# Tuning an antibody Fv against a Tol-Pal thioesterase

The target was the Tol-Pal system-associated acyl-CoA thioesterase.

Target sequence: MLEYKLPIRVYIEDTDAGGIVYYVNYLKYFERARTELIRSMGVDKTAVMEDGSVFVVTSASIDYLLPARLDDEIVARATVIDAGGASIVFEQAVSRGDEILARGKVTAALTDGQTGRPKRMPVALRSALKAAVNSSEVTDDR

Starting Fv, with each chain numbered sequentially: VH: QVQLQESGPGLVKPSQTLSLTCSFSGFSSSISARGAGWIRQPSGKGLEWLAHILVLGGKKYNPSLKSRLTISKDTSKNQVSLKITSVTAADTAVYFCAHVRPGQPGLDYWGQGTLVTVSS VL: DIQMTQSTSSLSASVGDRVTITCRASQSIGIFLNWYQQKPGKAVKLLIYYADDLQSGVPSRFSGSGSGTDYTLTISSLQQEDFATYFCQQDYNQLFTFGQGTKLEIK

Folding the sequences together gives this model.
Amino acid sequence: MLEYKLPIRVYIEDTDAGGIVYYVNYLKYFERARTELIRSMGVDKTAVMEDGSVFVVTSASIDYLLPARLDDEIVARATVIDAGGASIVFEQAVSRGDEILARGKVTAALTDGQTGRPKRMPVALRSALKAAVNSSEVTDDR
Amino acid sequence: QVQLQESGPGLVKPSQTLSLTCSFSGFSSSISARGAGWIRQPSGKGLEWLAHILVLGGKKYNPSLKSRLTISKDTSKNQVSLKITSVTAADTAVYFCAHVRPGQPGLDYWGQGTLVTVSS
Amino acid sequence: DIQMTQSTSSLSASVGDRVTITCRASQSIGIFLNWYQQKPGKAVKLLIYYADDLQSGVPSRFSGSGSGTDYTLTISSLQQEDFATYFCQQDYNQLFTFGQGTKLEIK
């Protein structure tokens, strides 16, 4: 599977009085990684698609394993592990070197930006996400 | 097996437009789900990136050459094309196409290259 | 534009040697550094991406390191098939640039 990596420096604004990253900020790091993954696939506008469609997070889970601290150099990671007709499932992590600091899953759905109703992904987008899910280049199916 | 194959004119006269085509085969999905790029190498010199088109259609061009370059996909033919206008002898090189991965860096598959000579 | 410099254009080595090839970026590019191998008559191969991630199918004797502006490709025990030209390439801003290449020759 293909994994997008986003290097991040932890700034003081991300930390609490104890000098560690507030737990909610890991979700912001996850979001930045997903945004850059989609941008790297050739989308000029990542939050709002050209036709006004938006991706909305419908569920997120995260396990906090080790703390990130002020001035840490961390990597936010995003991998597309499933892509349905209207939804994408991401497996995500934050790491510092070889250590996993947090890990989780995020489900996002494509919606109409005006009505909020679910929309089917365009064929080109769904095909691209499916290609990212399966890094095998052989037509041996699964 | 995955293969990319460049096709080009071999010889082009100065001031003409150079047209190149890259054909994709052996991928589990068509070029509509794939990105591609073009790189050239003059004899005895290094690699110079020219352009790429990403899986969702975004295009990028080498800024020093941007006014002369056009990259496009033809999904019906499973091909990516590059045009270079107003060629000079400085455009003589081996031209490679390469696969641009969705959401990950690195050009993981390259063609063998095709030589284009610009000469009067 | 981000310039990539490989200061050594050619080096000679023997089978079994440990070889390092260096690459410098004109500005910080973080982990967005790839390495390629080129042999005459063969398709170019991706070796390393994200500065130190080994591409599938590449032997474990190849490794990458570095961040910021200074990067190295290391071959821990040189094999006969490793004689080739090696290029670094930045992917920081989706405007790729390559180093000039380092040709590794048999001694």

All structures and binding changes here were computed, not measured.

## The heavy-chain loops and the light-chain edge

Step 1 was H:L56T, in CDR-H2 (H: and L: mark the binder's heavy and light chains, and unprefixed residues are the target's). By prediction, this mutant should bind far less avidly than the starting design, which remained the baseline. The leucine had nestled against target M41, G42, V43 and L125, with a main-chain hydrogen bond to M41. With threonine, no reliable binding geometry emerged. A shorter, more polar side chain probably could not cover that hydrophobic patch.

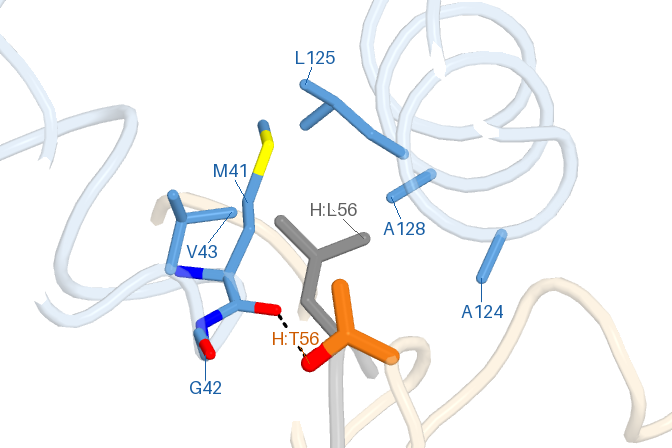
H:L56T near target M41, G42, V43 and L125, with the old side chain gray, the new one orange and target residues blue. These views use one predicted model apiece and draw its polar contacts as dashes; the text counts only contacts that most of the models share.

Step 2 tried H:R34H in CDR-H1. Think of it as a roughly neutral swap for predicted binding. The arginine had formed a salt bridge with target E137, whereas histidine found no lasting partner. The bridge apparently contributed little, as often happens when water competes for both charges. The baseline kept its arginine.

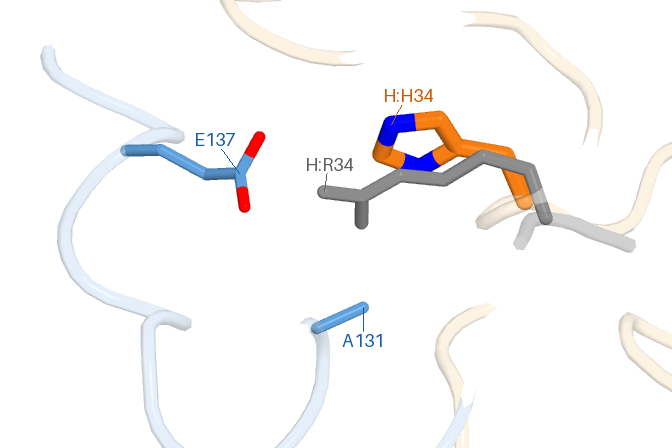
H:R34H with target A131 and E137.

Step 3 was L:D53T in CDR-L2. Next to the baseline, this variant was predicted to bind worse, and it was dropped. The aspartate had paired with the positive charge of target K5, on a strand, and the threonine variant could not be placed with confidence. Threonine can hydrogen bond but has no charge, which suggests that this salt bridge mattered more than the one to E137.

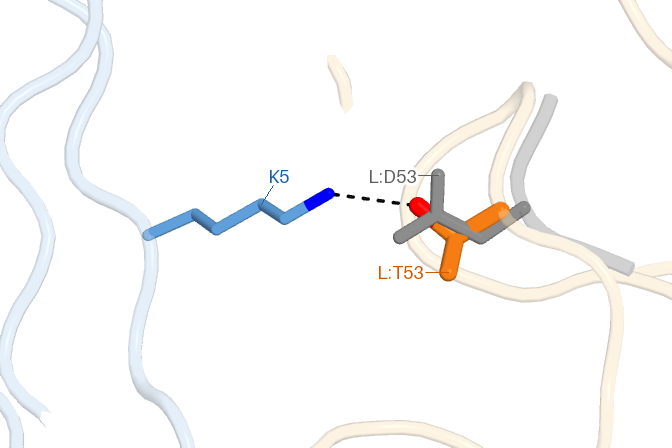
L:D53T with target K5.

Step 4 made H:V100I in CDR-H3. Taken on its own, the swap appeared to favor binding in the model, and it became the new baseline. Neither valine nor isoleucine touched the target consistently. Elsewhere, H:V55 lost its packing against target A128, as did L:Y50 against Y4, so the contacts did not explain the gain. The extra carbon may have helped support the loop from within the antibody.

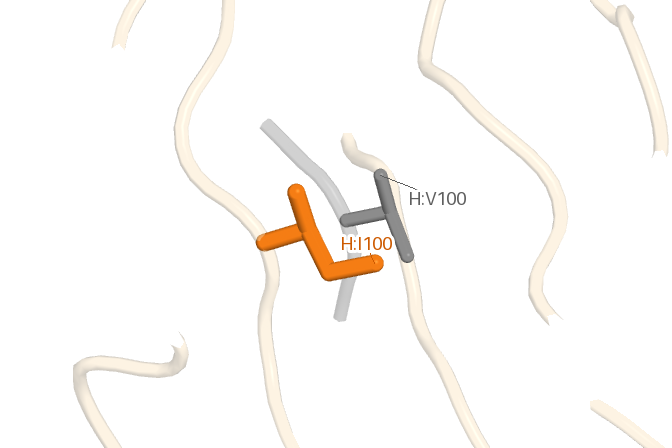
H:V100I, with no target residue near enough to show.

Step 5 combined H:A33S/L:D53Y. The computed result was much weaker binding, and neither swap was kept. In the baseline, H:A33 rested on helical target residue A131 and L:D53 paired with K5; the variant had no dependable bound structure. Serine added polarity to a small nonpolar contact, while tyrosine replaced a charge with a bulky ring. Losing the salt bridge would fit step 3, but the blame could not be divided.

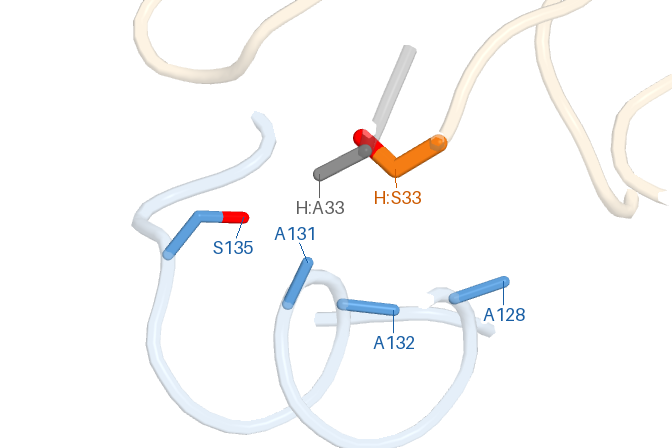
H:A33S with target A128, A131, A132 and S135.

Step 6 was L:Y50M in CDR-L2. In this variant, the predicted interaction was greatly weakened, so the tyrosine stayed. It had lain against target K5 and hydrogen bonded to that residue's backbone. The methionine version gave no trustworthy placement. A flexible thioether offers neither a flat ring nor a hydroxyl, and this stretch of target strand plausibly called for both.

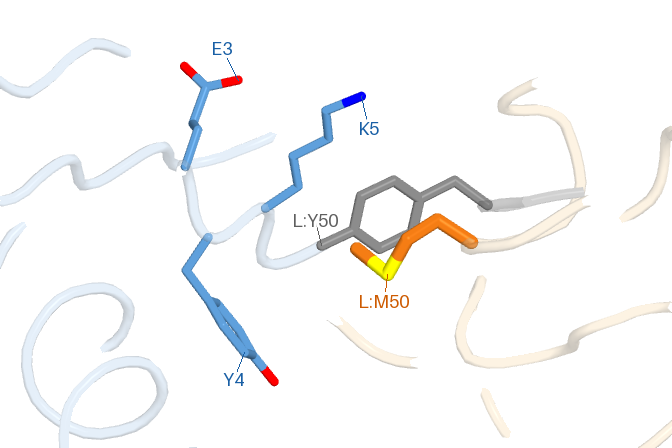
L:Y50M with target E3, Y4 and K5.

## The CDR-H2 turn and CDR-H3

Step 7 paired H:G58S/H:L107I. According to the model, this mutant should bind more avidly than the baseline, and both swaps were carried forward. H:S58 kept the glycine's main-chain hydrogen bond to target G42, packed against that residue and added a hydrogen bond to D44. A small hydroxyl suits a carboxylate on a closely approached loop. Position H:107 had no persistent target contact with either side chain.

Farther off, H:A33 gained packing on target S127, H:V55 on A128 and H:Y109 on V138, while L:Q94 lost a hydrogen bond to the R39 backbone. The serine offered the more visible explanation, but neither swap was tested alone.

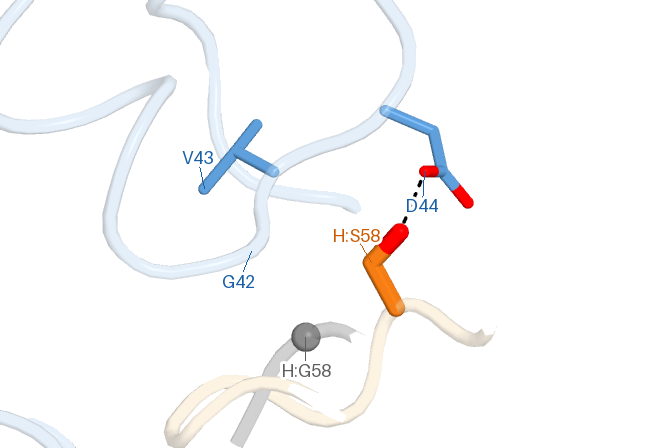
H:G58S with target G42, V43 and D44.

Step 8 tried H:G57N/H:Q104W. Think of the pair as a large downgrade to predicted binding; it was discarded. H:G57 had only grazed target G42, and H:Q104 had leaned on L2 near the target's N-terminus. The new complex was too uncertain to read contacts from. The large indole might have fitted poorly, or asparagine might have disturbed the CDR-H2 turn, and this step could not distinguish the two.

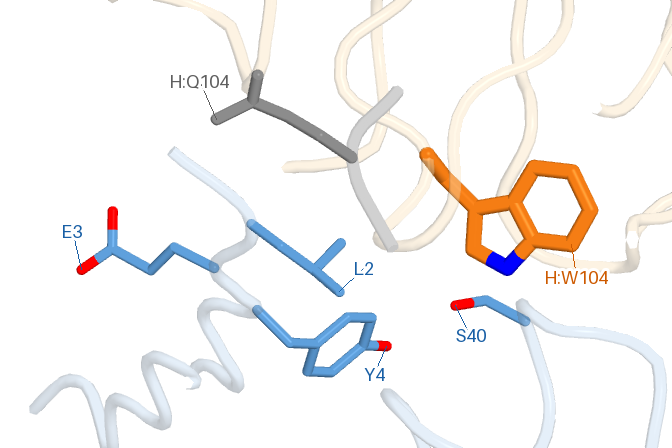
H:Q104W with target L2, E3, Y4 and S40.

Step 9 was H:P105L in CDR-H3. Next to the baseline, the variant was expected to bind about equally well, and it was not adopted. Proline had made no regular contact, and leucine merely brushed target M1 and E3.

The surroundings changed more. H:Q104 traded packing on target L2 for a hydrogen bond to Y4, the H:G103 backbone bonded to S40, and H:A33 reached A128. Meanwhile H:L56 left V43, and H:S58 lost its main-chain bond to G42. These gains and losses may have roughly cancelled.

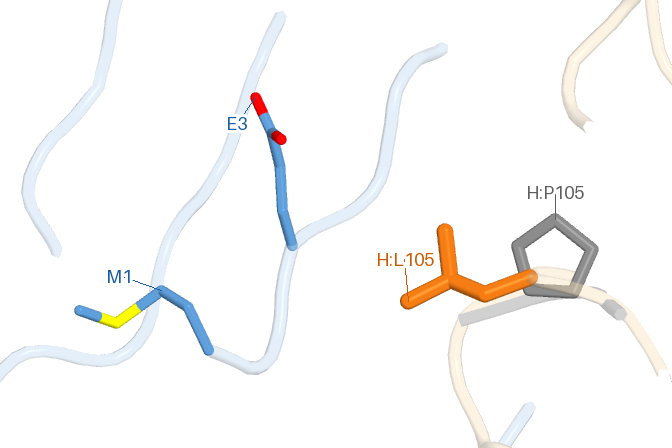
H:P105L with target M1 and E3.

Step 10 made H:G57D in CDR-H2. By itself, this swap appeared to favor modelled binding, and it joined the baseline. Glycine had skimmed target G42, while aspartate held no stable contact at all. Around it, H:L56 gained packing on target P122 and lost its main-chain bond to M41, H:V55 stopped packing on M41 and A128, and H:A33 picked up A128. The benefit was probably indirect, perhaps because replacing a flexible glycine settled the turn into a different shape.

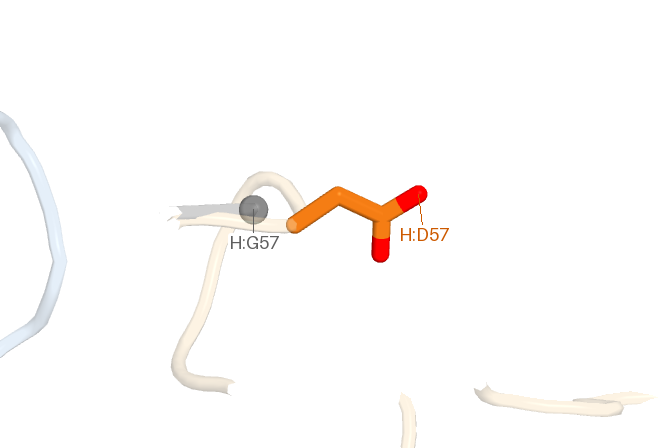
H:G57D, with no target residue within drawing range.

Step 11 repeated H:L56T on this newer baseline. The calculation again gave far weaker binding, and leucine was retained. It now sat against target P122, and the threonine variant once more lacked a credible bound arrangement. The same result in both settings suggested that the reach and nonpolar bulk of leucine mattered even as its partners changed.

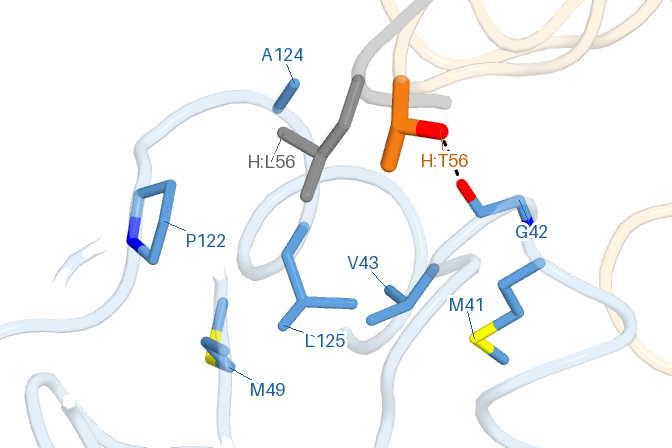
H:L56T with target M41, V43, M49, P122 and L125.

## Around the target's N-terminus and helices

Step 12 was H:Q104N. In this variant, the modelled interaction was weakened, leaving the baseline unchanged. Glutamine had packed against target L2 and hydrogen bonded to the E3 backbone, but asparagine made only a glancing contact with S40. It carries the same amide on an arm one carbon shorter, so lost reach was a likely cause. New packing of H:V2 on target V138, H:V55 on A128 and H:R101 on L2 did not make up the difference.

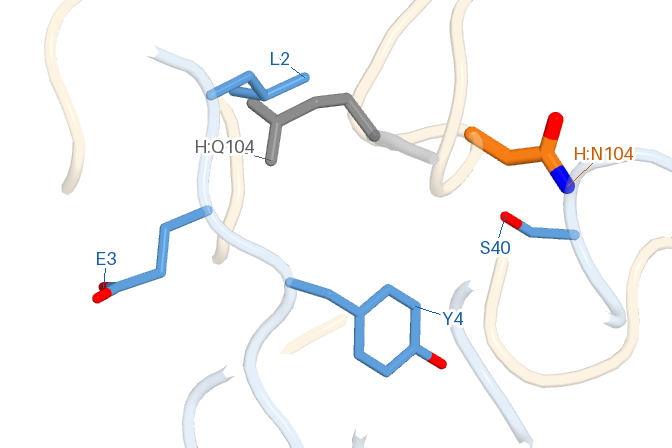
H:Q104N with target L2, E3, Y4 and S40.

Step 13 tried H:A33L in CDR-H1. The prediction was that this mutant should bind much less avidly than the baseline, so it was set aside. The alanine methyl had fitted against target S127 and A128, and with leucine the model could not settle on a complex. A helix that close probably left no room for a larger side chain, however hydrophobic.

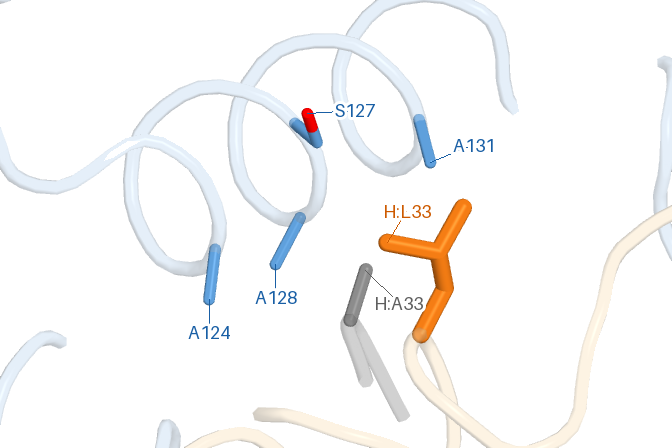
H:A33L with target A124, S127, A128 and A131.

Step 14 was H:P102A in CDR-H3. Think of it as a downgrade to computed binding; the proline stayed. Both residues packed against target M41, and the variant even gained a hydrogen bond from the H:G103 backbone to S40. Contacts alone therefore did not account for the loss. Proline's ring may have held the loop in a useful shape or offered the methionine more surface.

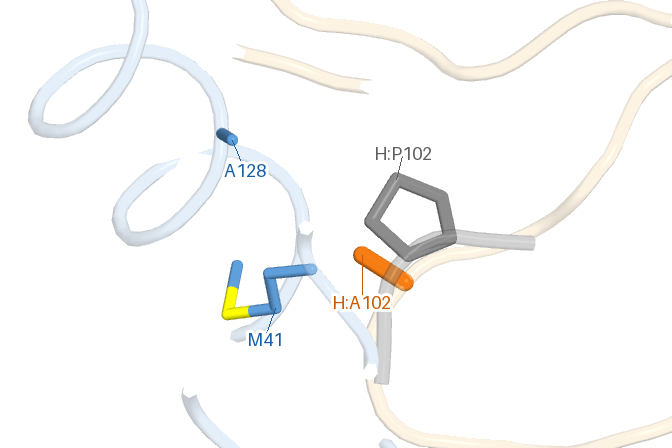
H:P102A with target M41 and A128.

Step 15 made H:Q104P. Compared with the baseline, the variant bound worse in the model and was not kept. Proline preserved the packing on target L2 but lost the hydrogen bond to the E3 backbone. It has no hydrogen-bond donor and also constrains the main chain. Together with step 12, this suggested that the position needed a polar group at the right distance as well as contact with L2.

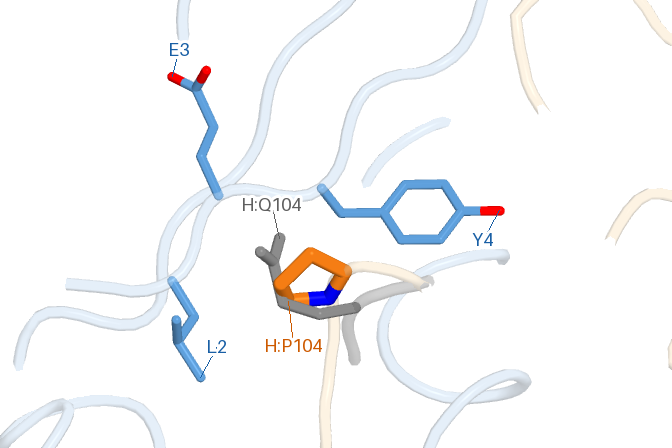
H:Q104P with target L2, E3 and Y4.

Step 16 combined H:S29D/H:L54N. Taken as a pair, these swaps appeared to strongly disfavor predicted binding, and both were rejected. H:S29 had lightly touched target A131, and aspartate stayed similarly marginal beside S127 and A131. H:N54 kept the leucine's contacts with M41 and G42 and added a hydrogen bond to the S40 backbone.

Nothing in those contacts explained so large a drop. Stripping water from an amide beside methionine may have cost more than the new bond repaid, or the added charge at H:29 may have been unfavorable. Neither effect was isolated.

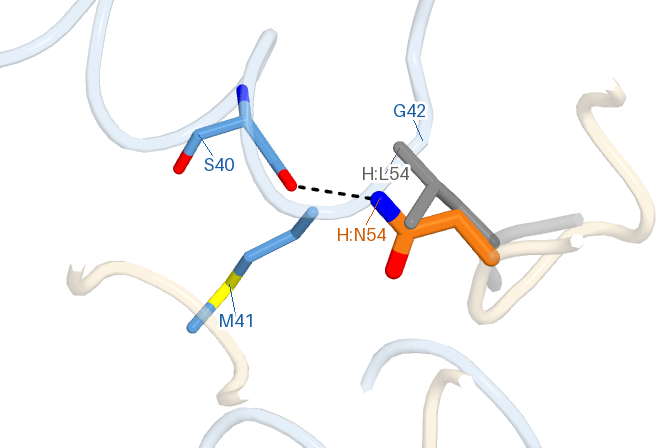
H:L54N with target S40, M41 and G42.

Step 17 paired H:Q104W/L:F32L. Computed binding was far weaker, and the baseline stood. Tryptophan still lay against target L2 but lacked glutamine's bond to the E3 backbone. In CDR-L1, phenylalanine had rested on target P7, a contact that leucine did not maintain, and the Fv shifted on the target. Aromatic rings pack well against proline, so either loss, or both, could have contributed.

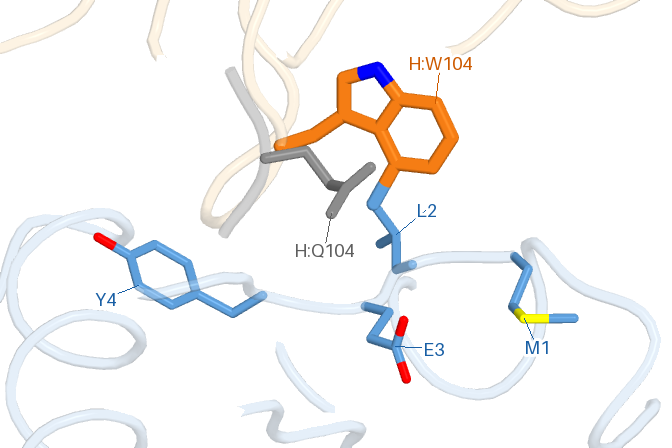
H:Q104W with target M1, L2, E3 and Y4.

## The interface as a whole

The best design carried H:G57D/H:G58S/H:V100I/H:L107I, from steps 4, 7 and 10. It was predicted to bind far better than the start, with moderate confidence in the modelled interface.

Its sequence: VH: QVQLQESGPGLVKPSQTLSLTCSFSGFSSSISARGAGWIRQPSGKGLEWLAHILVLDSKKYNPSLKSRLTISKDTSKNQVSLKITSVTAADTAVYFCAHIRPGQPGIDYWGQGTLVTVSS VL: DIQMTQSTSSLSASVGDRVTITCRASQSIGIFLNWYQQKPGKAVKLLIYYADDLQSGVPSRFSGSGSGTDYTLTISSLQQEDFATYFCQQDYNQLFTFGQGTKLEIK

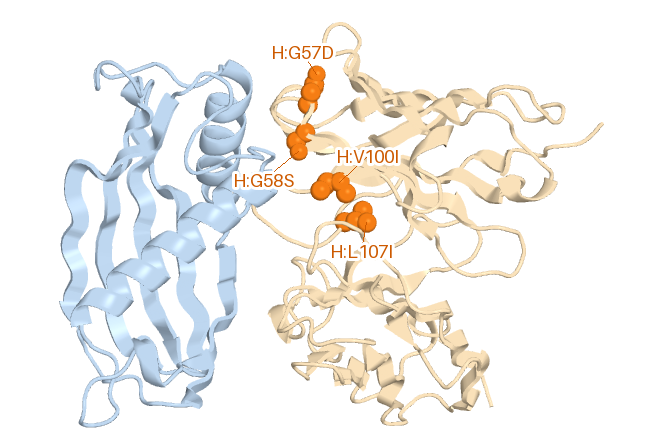
The final complex, with the target pale blue, the binder pale orange and side chains that differ from the start as orange spheres.

In CDR-H2, the predictions favored hydrophobic side chains over the target's M41/G42 patch and nearby P122, A124 and L125. Leucine at H:56 had the clearest support, H:L54 was changed only in a pair, and H:V55 was never varied. Beside them, the model preferred aspartate at H:57 and a small hydroxyl at H:58 facing target D44, although that serine arrived together with H:I107. Like H:D57, H:I100 helped without steady target contact, so supporting positions deserved attention too.

Along the target's N-terminal stretch, the favored set was a long amide at H:104 reaching the E3 backbone, tyrosine at L:50 along the strand, and a negative charge at L:53 opposite K5. An aromatic ring at L:32 against P7 was a more tentative preference. Against the helices, the model favored a small alanine at H:33 and proline at H:102.

The predictions argued against adding bulk at H:33, putting short polar residues in place of the CDR-H2 leucines, removing the partners of target K5, or giving up the reach and hydrogen bonding of H:Q104.